# Designing a minibinder against a bacterial NTF2 family protein

The target was a bacterial protein of the nuclear transport factor 2 (NTF2) family, possibly a single domain of it, and the binder was an 86-residue helical miniprotein.

Target sequence: MNSIRETAEQFFDACETGKGWAVCRQYCRPDATFSAQADALAAVTTVEGYTEWMKGMFTPAPDASYEIRSFAVDEQRGNVIGFAIFRGTHTGPGGPVPPTGKRVEADYVYIMDFEGGKIRHLTKVWNDAFSLKQLGWM

Starting binder: DLEEIKRLIEGREKVIDEAEDNDFAFRMILFIVNRLMRELERRLRRTKDPEERRIAEELYRRLMRMFRRLQRIYERRKRRRREERE

This is the structural model for those sequences.
């Protein structure tokens, strides 16, 4: 029996290890929406699009990983929040420039709003400019 | 600063064809191309140095060529998605 915390943990892991929508969709409503104030993600409006964007990140940074720093349920609001650090090195093809050899260490937050035991909306809080400069992409 | 912009443009020119089949590459290249174009527009409005103007105008033309190429890639990708649904 899966709580929203358990579902959120499974979604977070699937998304952040680059499994894409094929795996992530089981945790989400089919029309789940996405938002972020990060300019690099401004055109991404669905969780499907975002999970595919995250999957795409693993080609240029095949060693990417994440580390949970805090993960909590807000029972009153029916959401789950995860604060983590994403790490990777630009060694592969498929990025916006040839491999730079540079490392990223990115703080970020997911806020996962639930409806009927599934994610209805994902908000990502992320300083894209800082991370993209680390990678040499900006 | 113009040297850094030039290097960022050159990096993207080398990999722009990957945007054809890679949505991540497409989004990240387009994002930076737009950002650099606006940065150069601001610099061109303010500069009083003829050599800086010449270099910035050349870099802007390179970005415009990349932007038009990305538009064509986008149109081909949209057409392919419609055809696959049939």
């Amino acid at each position: 029996m899966n709580s929203i915390r358990e579902t959120a943990e499974q979604f977070f892991d699937a998304c952040e290890t680059g499994k894409g929508w094929a795996v992530c969709r089981q945790y989400c409503r089919p029309d789940a929406t996405f938002s972020a104030q990060a300019d690099a993600l401004a055109a991404v409006t669905t969780v499907e699009g975002y999970t595919e964007w995250m999957k795409g990140m693993f080609t240029p940074a095949p060693d990417a990983s994440y580390e949970i720093r805090s993960f909590a349920v807000d029972e009153q609001r029916g959401n789950v929040i995860g604060f983590a650090i994403f790490r990777g090195t630009h060694t592969g093809p498929g990025g916006p420039v040839p491999p730079t050899g540079k490392r990223v260490e990115a703080d970020y937050v997911y806020i996962m709003d639930f409806e009927g035991g599934k994610i209805r909306h994902l908000t990502k809080v992320w300083n894209d400019a800082f991370s993209l400069k680390q990678l040499g992409w900006m | 600063d113009l040297e850094e912009i030039k290097r960022l443009i050159e990096g993207r020119e080398k990999v722009i064809d990957e945007a054809e089949d890679n949505d991540f590459a497409f989004r990240m290249i387009l994002f930076i191309v737009n950002r650099l174009m606006r940065e150069l527009e601001r610099r061109l409005r303010r500069t009083k140095d003829p050599e800086e103007r010449r270099i910035a105008e050349e870099l802007y033309r390179r970005l415009m060529r990349m932007f038009r190429r990305l538009q064509r890639i986008y149109e081909r990708r949209k057409r392919r998605r419609r055809e696959e649904r049939e």

The site on the target was largely nonpolar. It combined helical residues, including W53, G56, M57 and L132, with loops at D39 to V44, G94 to P98 and G136 to M138. The binder approached with its first helix (L8, R12, K14, V15, E18) and its second (F24, M28, I29, F31, I32, R35). Every structure and outcome here was computed, and none was measured.

## Trial 1: L8Y+E18D+R27L

L8Y+E18D+R27L was a poorer predicted binder than the starting design. In the first helix, Y8 added a hydrogen bond to the backbone of target M138, and D18 kept the one to G94. In the second, L27 settled against target W53, but binder M28 lost that ring. This loss may have outweighed the gains, though no single mutation could be blamed.

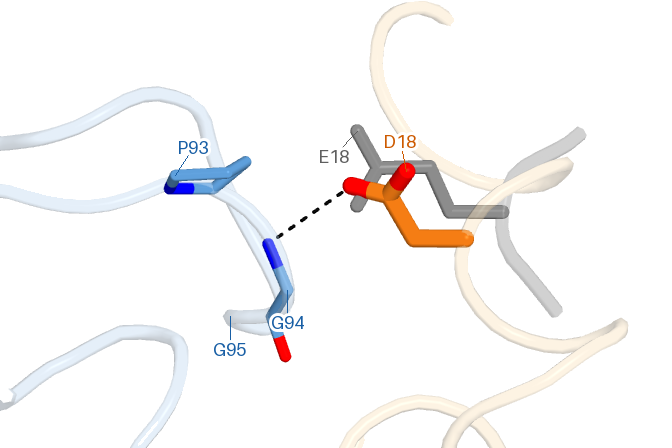
Binder E18D beside target P93, G94 and G95, with the old side chain gray, the new one orange and target residues blue. Each close-up shows one of several predicted models, with close polar atoms joined by dashes; the text counts only contacts that most of the models share.

## Trial 2: A25V

With A25V, predicted affinity rose. The alanine, early in the second helix, had only grazed target G94 and G95, whereas valine rested against both. Glycines leave their backbone exposed, and the two extra methyl groups probably covered it better. The gain came even though binder E18 lost its hydrogen bond to G94. This design became the running best.

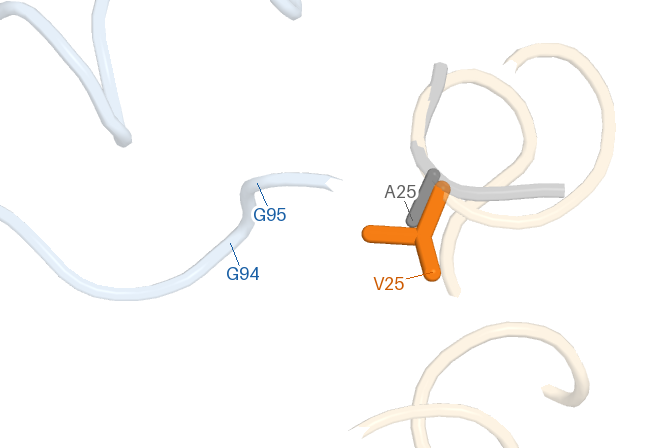
Binder A25V next to target G94 and G95.

## Trial 3: R27H+M28V+F31Y

R27H+M28V+F31Y was predicted to be very harmful. H27 gained contact with target A43, V44 and W53, and Y31 kept the phenylalanine's partners. However, binder M28 had spanned target W53, P96, L132 and W137, and the shorter valine reached only P96. Several first-helix contacts also went. The shortening at 28 was a plausible cause, but was not tested alone.

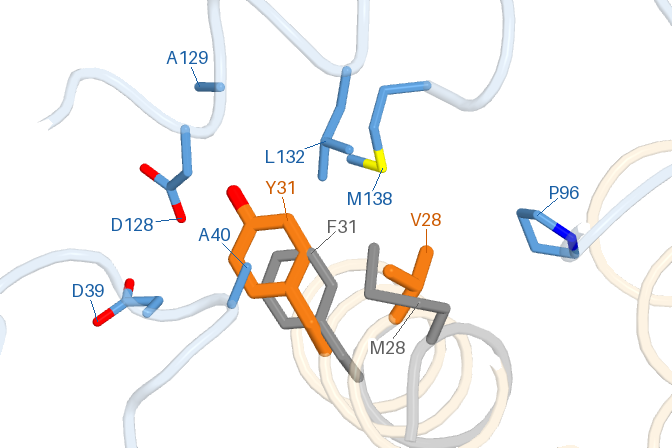
Binder F31Y and M28V with target D39, A40, P96, L132 and M138.

## Trial 4: I29S

Predicted affinity fell sharply with I29S. The second-helix isoleucine had leaned on target P96, which the small, polar serine hardly reached. Binder I32 picked up P96 and L8 gained target W137, while F31 lost target M138. In this background, the rearrangement apparently failed to make up for the lost nonpolar contact.

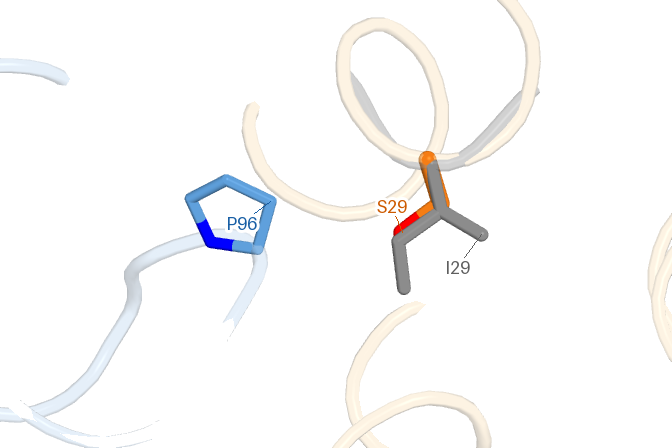
Binder I29S beside target P96.

## Trial 5: F24P

F24P gave a much poorer predicted binder. At the start of the second helix, the phenylalanine had lain against target W53, G56, M57 and W137. Proline kept only the first two. Losing a broad aromatic face in this hydrophobic patch was the likely cost, and proline may also have constrained the backbone.

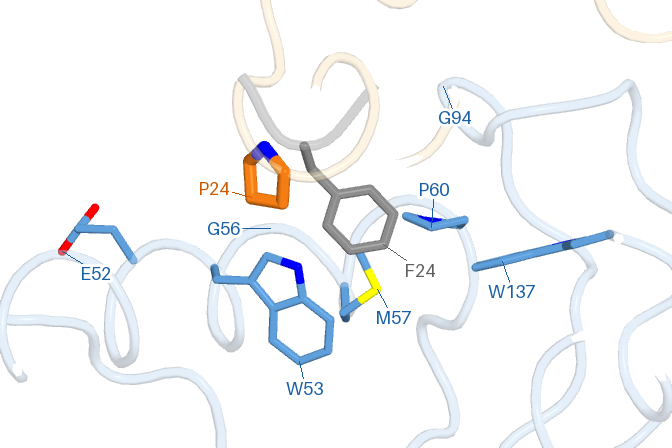
Binder F24P with target W53, G56, M57 and W137.

## Trial 6: V15I+F24M+F31L

V15I+F24M+F31L lowered predicted affinity greatly. No reliable bound arrangement emerged, so there were no new contacts to interpret. All three replacements were hydrophobic, but they removed two aromatic rings and enlarged the binder residue facing target P96 to P98. The result suggested that shape mattered as well as greasiness.

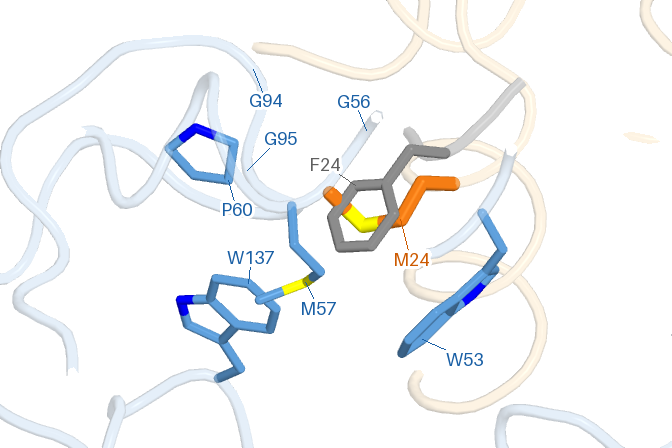
Binder F24M with target W53, G56, M57 and W137.

## Trial 7: G11V+M28R+I29V

G11V+M28R+I29V was also predicted to be strongly harmful, and the binder could not be placed with confidence. Arginine would have brought a charge into the nonpolar space that M28 filled. Valine added bulk at 11 and removed some at 29, both near target P96. Any of these could have contributed.

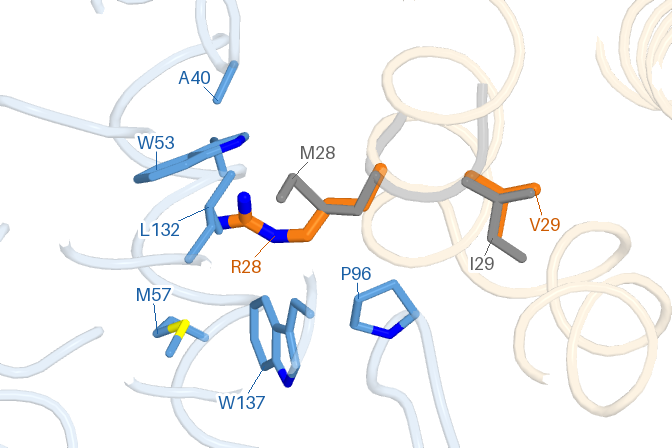
Binder M28R and I29V with target W53, P96, L132 and W137.

## Trial 8: E18R+F24L+F31L

Predicted affinity dropped steeply for E18R+F24L+F31L. R18, like the glutamate, only skimmed the target loop at G94. L24 reached target W53, M57 and P60 but gave up G56 and W137, and L31 kept D39 and A40 while losing L132 and M138. Binder M28 also left W53. The leucines seemed too small to bridge the surfaces that the rings had covered.

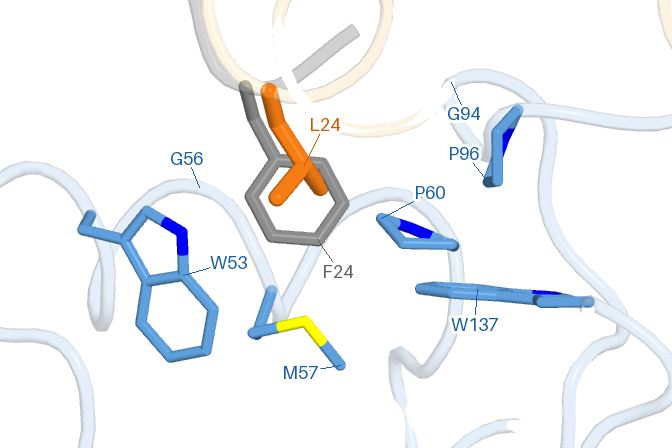
Binder F24L with target W53, G56, M57, P60 and W137.

## Trial 9: F24I+F31Y+I32L

F24I+F31Y+I32L produced a far poorer predicted binder. I24 retained only target G56, and Y31 this time lost L132 and M138. L32 kept the isoleucine's contact with M138, while binder M28 again lost W53. The thinning of the hydrophobic center probably mattered, although the mutations could not be separated.

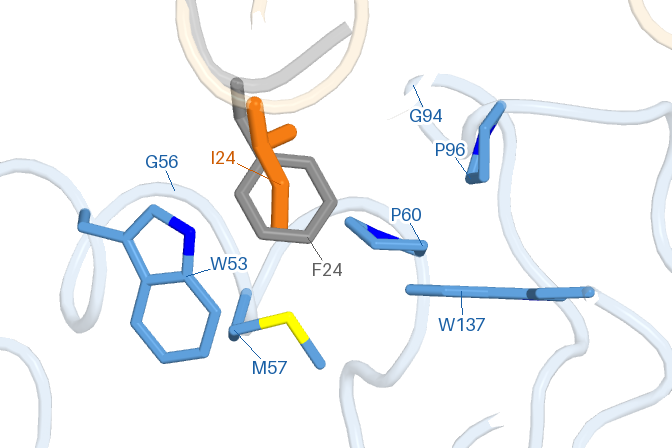
Binder F24I with target W53, G56, M57 and W137.

## Trial 10: R12M+I29S+N34R

R12M+I29S+N34R was predicted to be helpful. The contacts did not readily explain this. M12 gave up the arginine's hydrogen bond to the backbone of target W137 and only brushed P96 and V97. S29 scarcely met P96, and position 34 had no stable target contact before or after. Binder L8 gained W137, and I32 moved from M138 to P96 and W137, but similar gains had appeared in trial 4.

Since I29S alone had been very harmful in the predictions, its effect evidently depended on R12M, N34R or both. All three joined A25V in the running best.

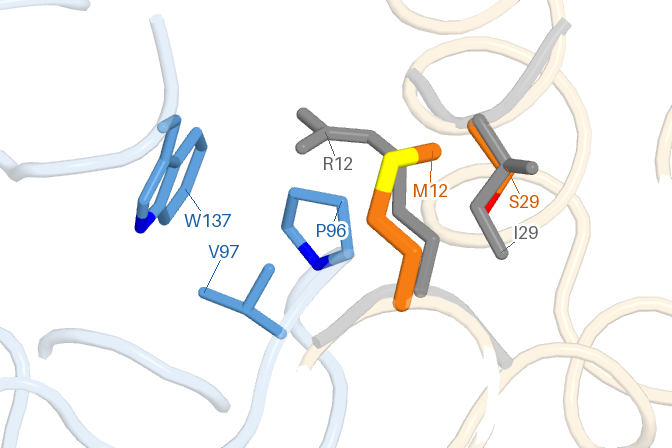
Binder R12M and I29S with target P96, V97 and W137.

## Trial 11: V15E+E18F+F31A

Predicted affinity fell with V15E+E18F+F31A. E15 kept the valine's contacts with target P96 to P98, though it put a charge against nonpolar residues, and F18 made closer contact with G94. A31 lost target L132 and M138. New contacts from binder F24 to target P60, and from binder R27 to target V44 and W53, may have softened that loss.

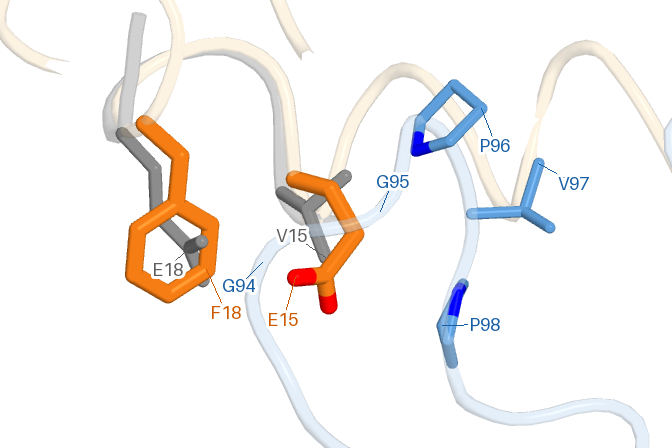
Binder V15E and E18F along target G94 to P98.

## Trial 12: F24E

F24E alone was predicted to do severe harm. Of the ring's four target partners, glutamate kept only W53. Its binder neighbors suffered too, with V25 losing G95 and M28 losing W53. A carboxylate is costly to bury among nonpolar residues, and the wider losses suggested that F24 helped seat this end of the helix.

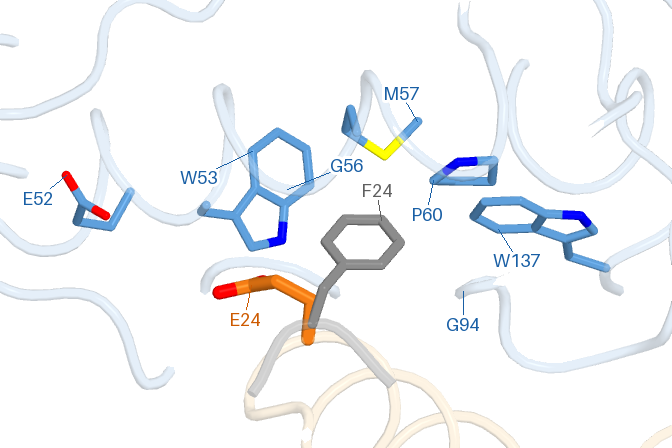
Binder F24E with target E52, W53, G56, M57 and W137.

## Trial 13: V15I+S29R+F31L

V15I+S29R+F31L was a much poorer predicted binder. R29 reached target P96 and hydrogen-bonded to its backbone, but I15 lost that proline. L31 again let go of target L132 and M138, and binder M28 lost W53. The new hydrogen bond and a restored contact from binder I32 to M138 apparently could not offset these losses.

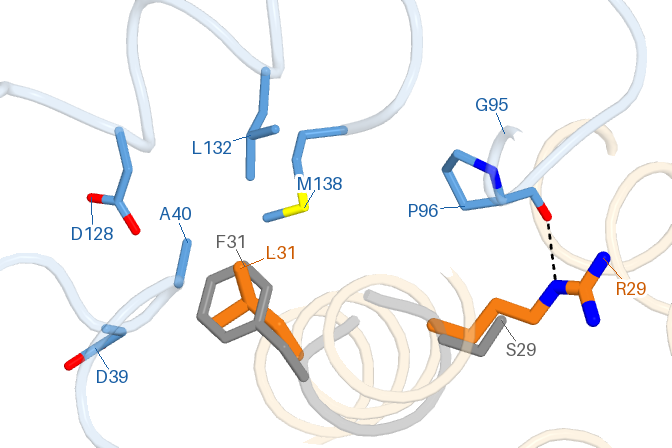
Binder F31L and S29R with target D39, A40, P96, L132 and M138.

## Trial 14: R27K

R27K was predicted to be harmless, with affinity about level. The arginine had only glancing contact with target A43, V44 and W53, and lysine just brushed W53. Keeping the charge at this peripheral position probably disturbed little. The running best retained R27.

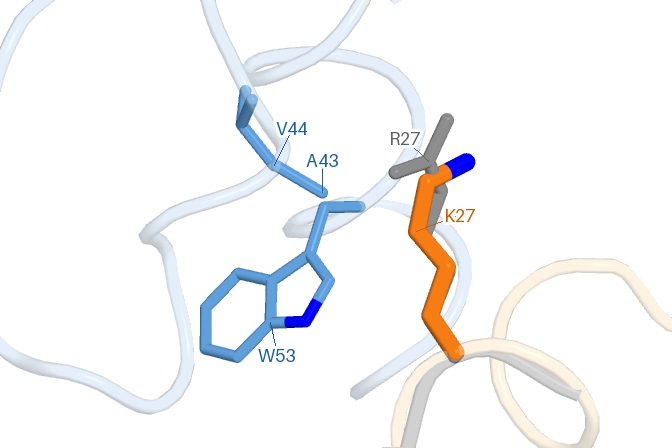
Binder R27K near target A43, V44 and W53.

## Trial 15: N22M

N22M left predicted affinity essentially unchanged. In the binder loop between the first two helices, methionine reached target T59 and G94, where asparagine had only grazed G94. Binder V25 lost G95, so the gain and loss may have canceled. The mutation was not kept.

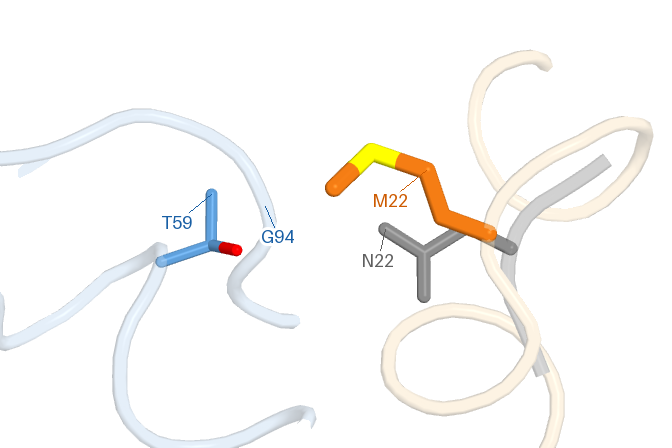
Binder N22M beside target T59 and G94.

## Trial 16: L8V

L8V made little difference to predicted affinity. Valine maintained both of the leucine's contacts, with target W137 and M138, suggesting that a smaller nonpolar side chain sufficed here. The running best kept L8.

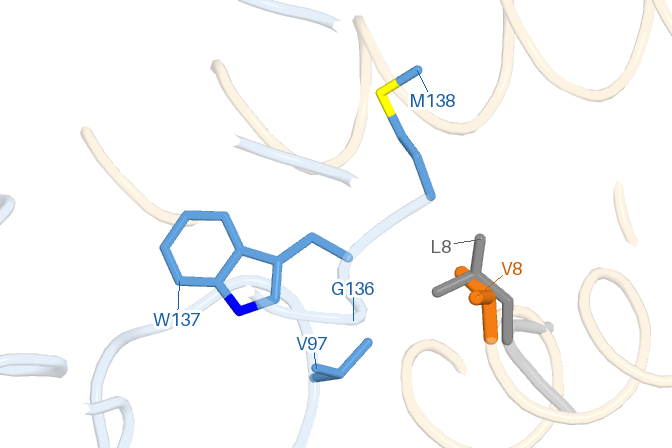
Binder L8V with target V97, G136, W137 and M138.

## The final design

The best design overall came from trial 10 and carried R12M+A25V+I29S+N34R. It was a far better predicted binder than the start, with a confidently modelled interface.

Final binder: DLEEIKRLIEGMEKVIDEAEDNDFVFRMSLFIVRRLMRELERRLRRTKDPEERRIAEELYRRLMRMFRRLQRIYERRKRRRREERE

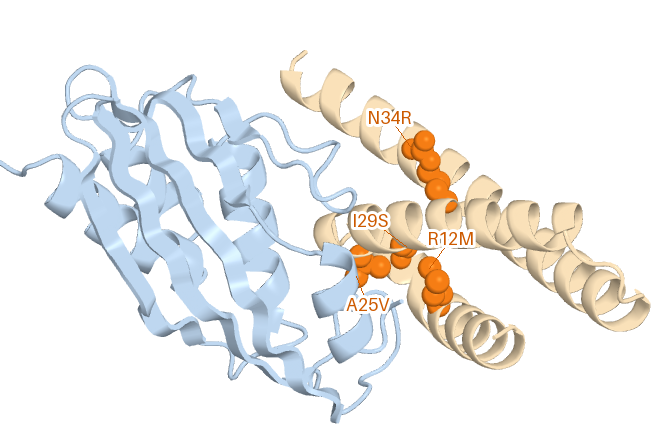
The final complex, with the target pale blue, the binder pale orange and side chains that differ from the start as orange spheres.

## What this target wants from a binder

The predictions favored a hydrophobic center built on binder F24, M28 and F31. The clearest case was phenylalanine at 24, against target W53, G56, M57 and W137, where two single mutations each did great predicted harm. They also favored a long, nonpolar methionine at 28, reaching W53, P96, L132 and W137, and phenylalanine at 31, bridging D39 and A40 to L132 and M138. Those two positions were only changed in combinations, so the evidence was less direct.

Around that center, the predictions favored compact nonpolar residues: V25 on target G94 and G95, V15 along P96 to P98, I32 on P96 and W137, and leucine or valine at 8 on W137 and M138. Binder K14 and R35 flanked these, touching P98 and M138, while positions 22 and 27 tolerated the single changes tried. Serine at 29 was favored only in the company of M12 and R34.

The changes to avoid, by these predictions, were shrinking or charging the central side chains, pulling M28 away from target W53, and trading hydrophobic coverage for an extra hydrogen bond.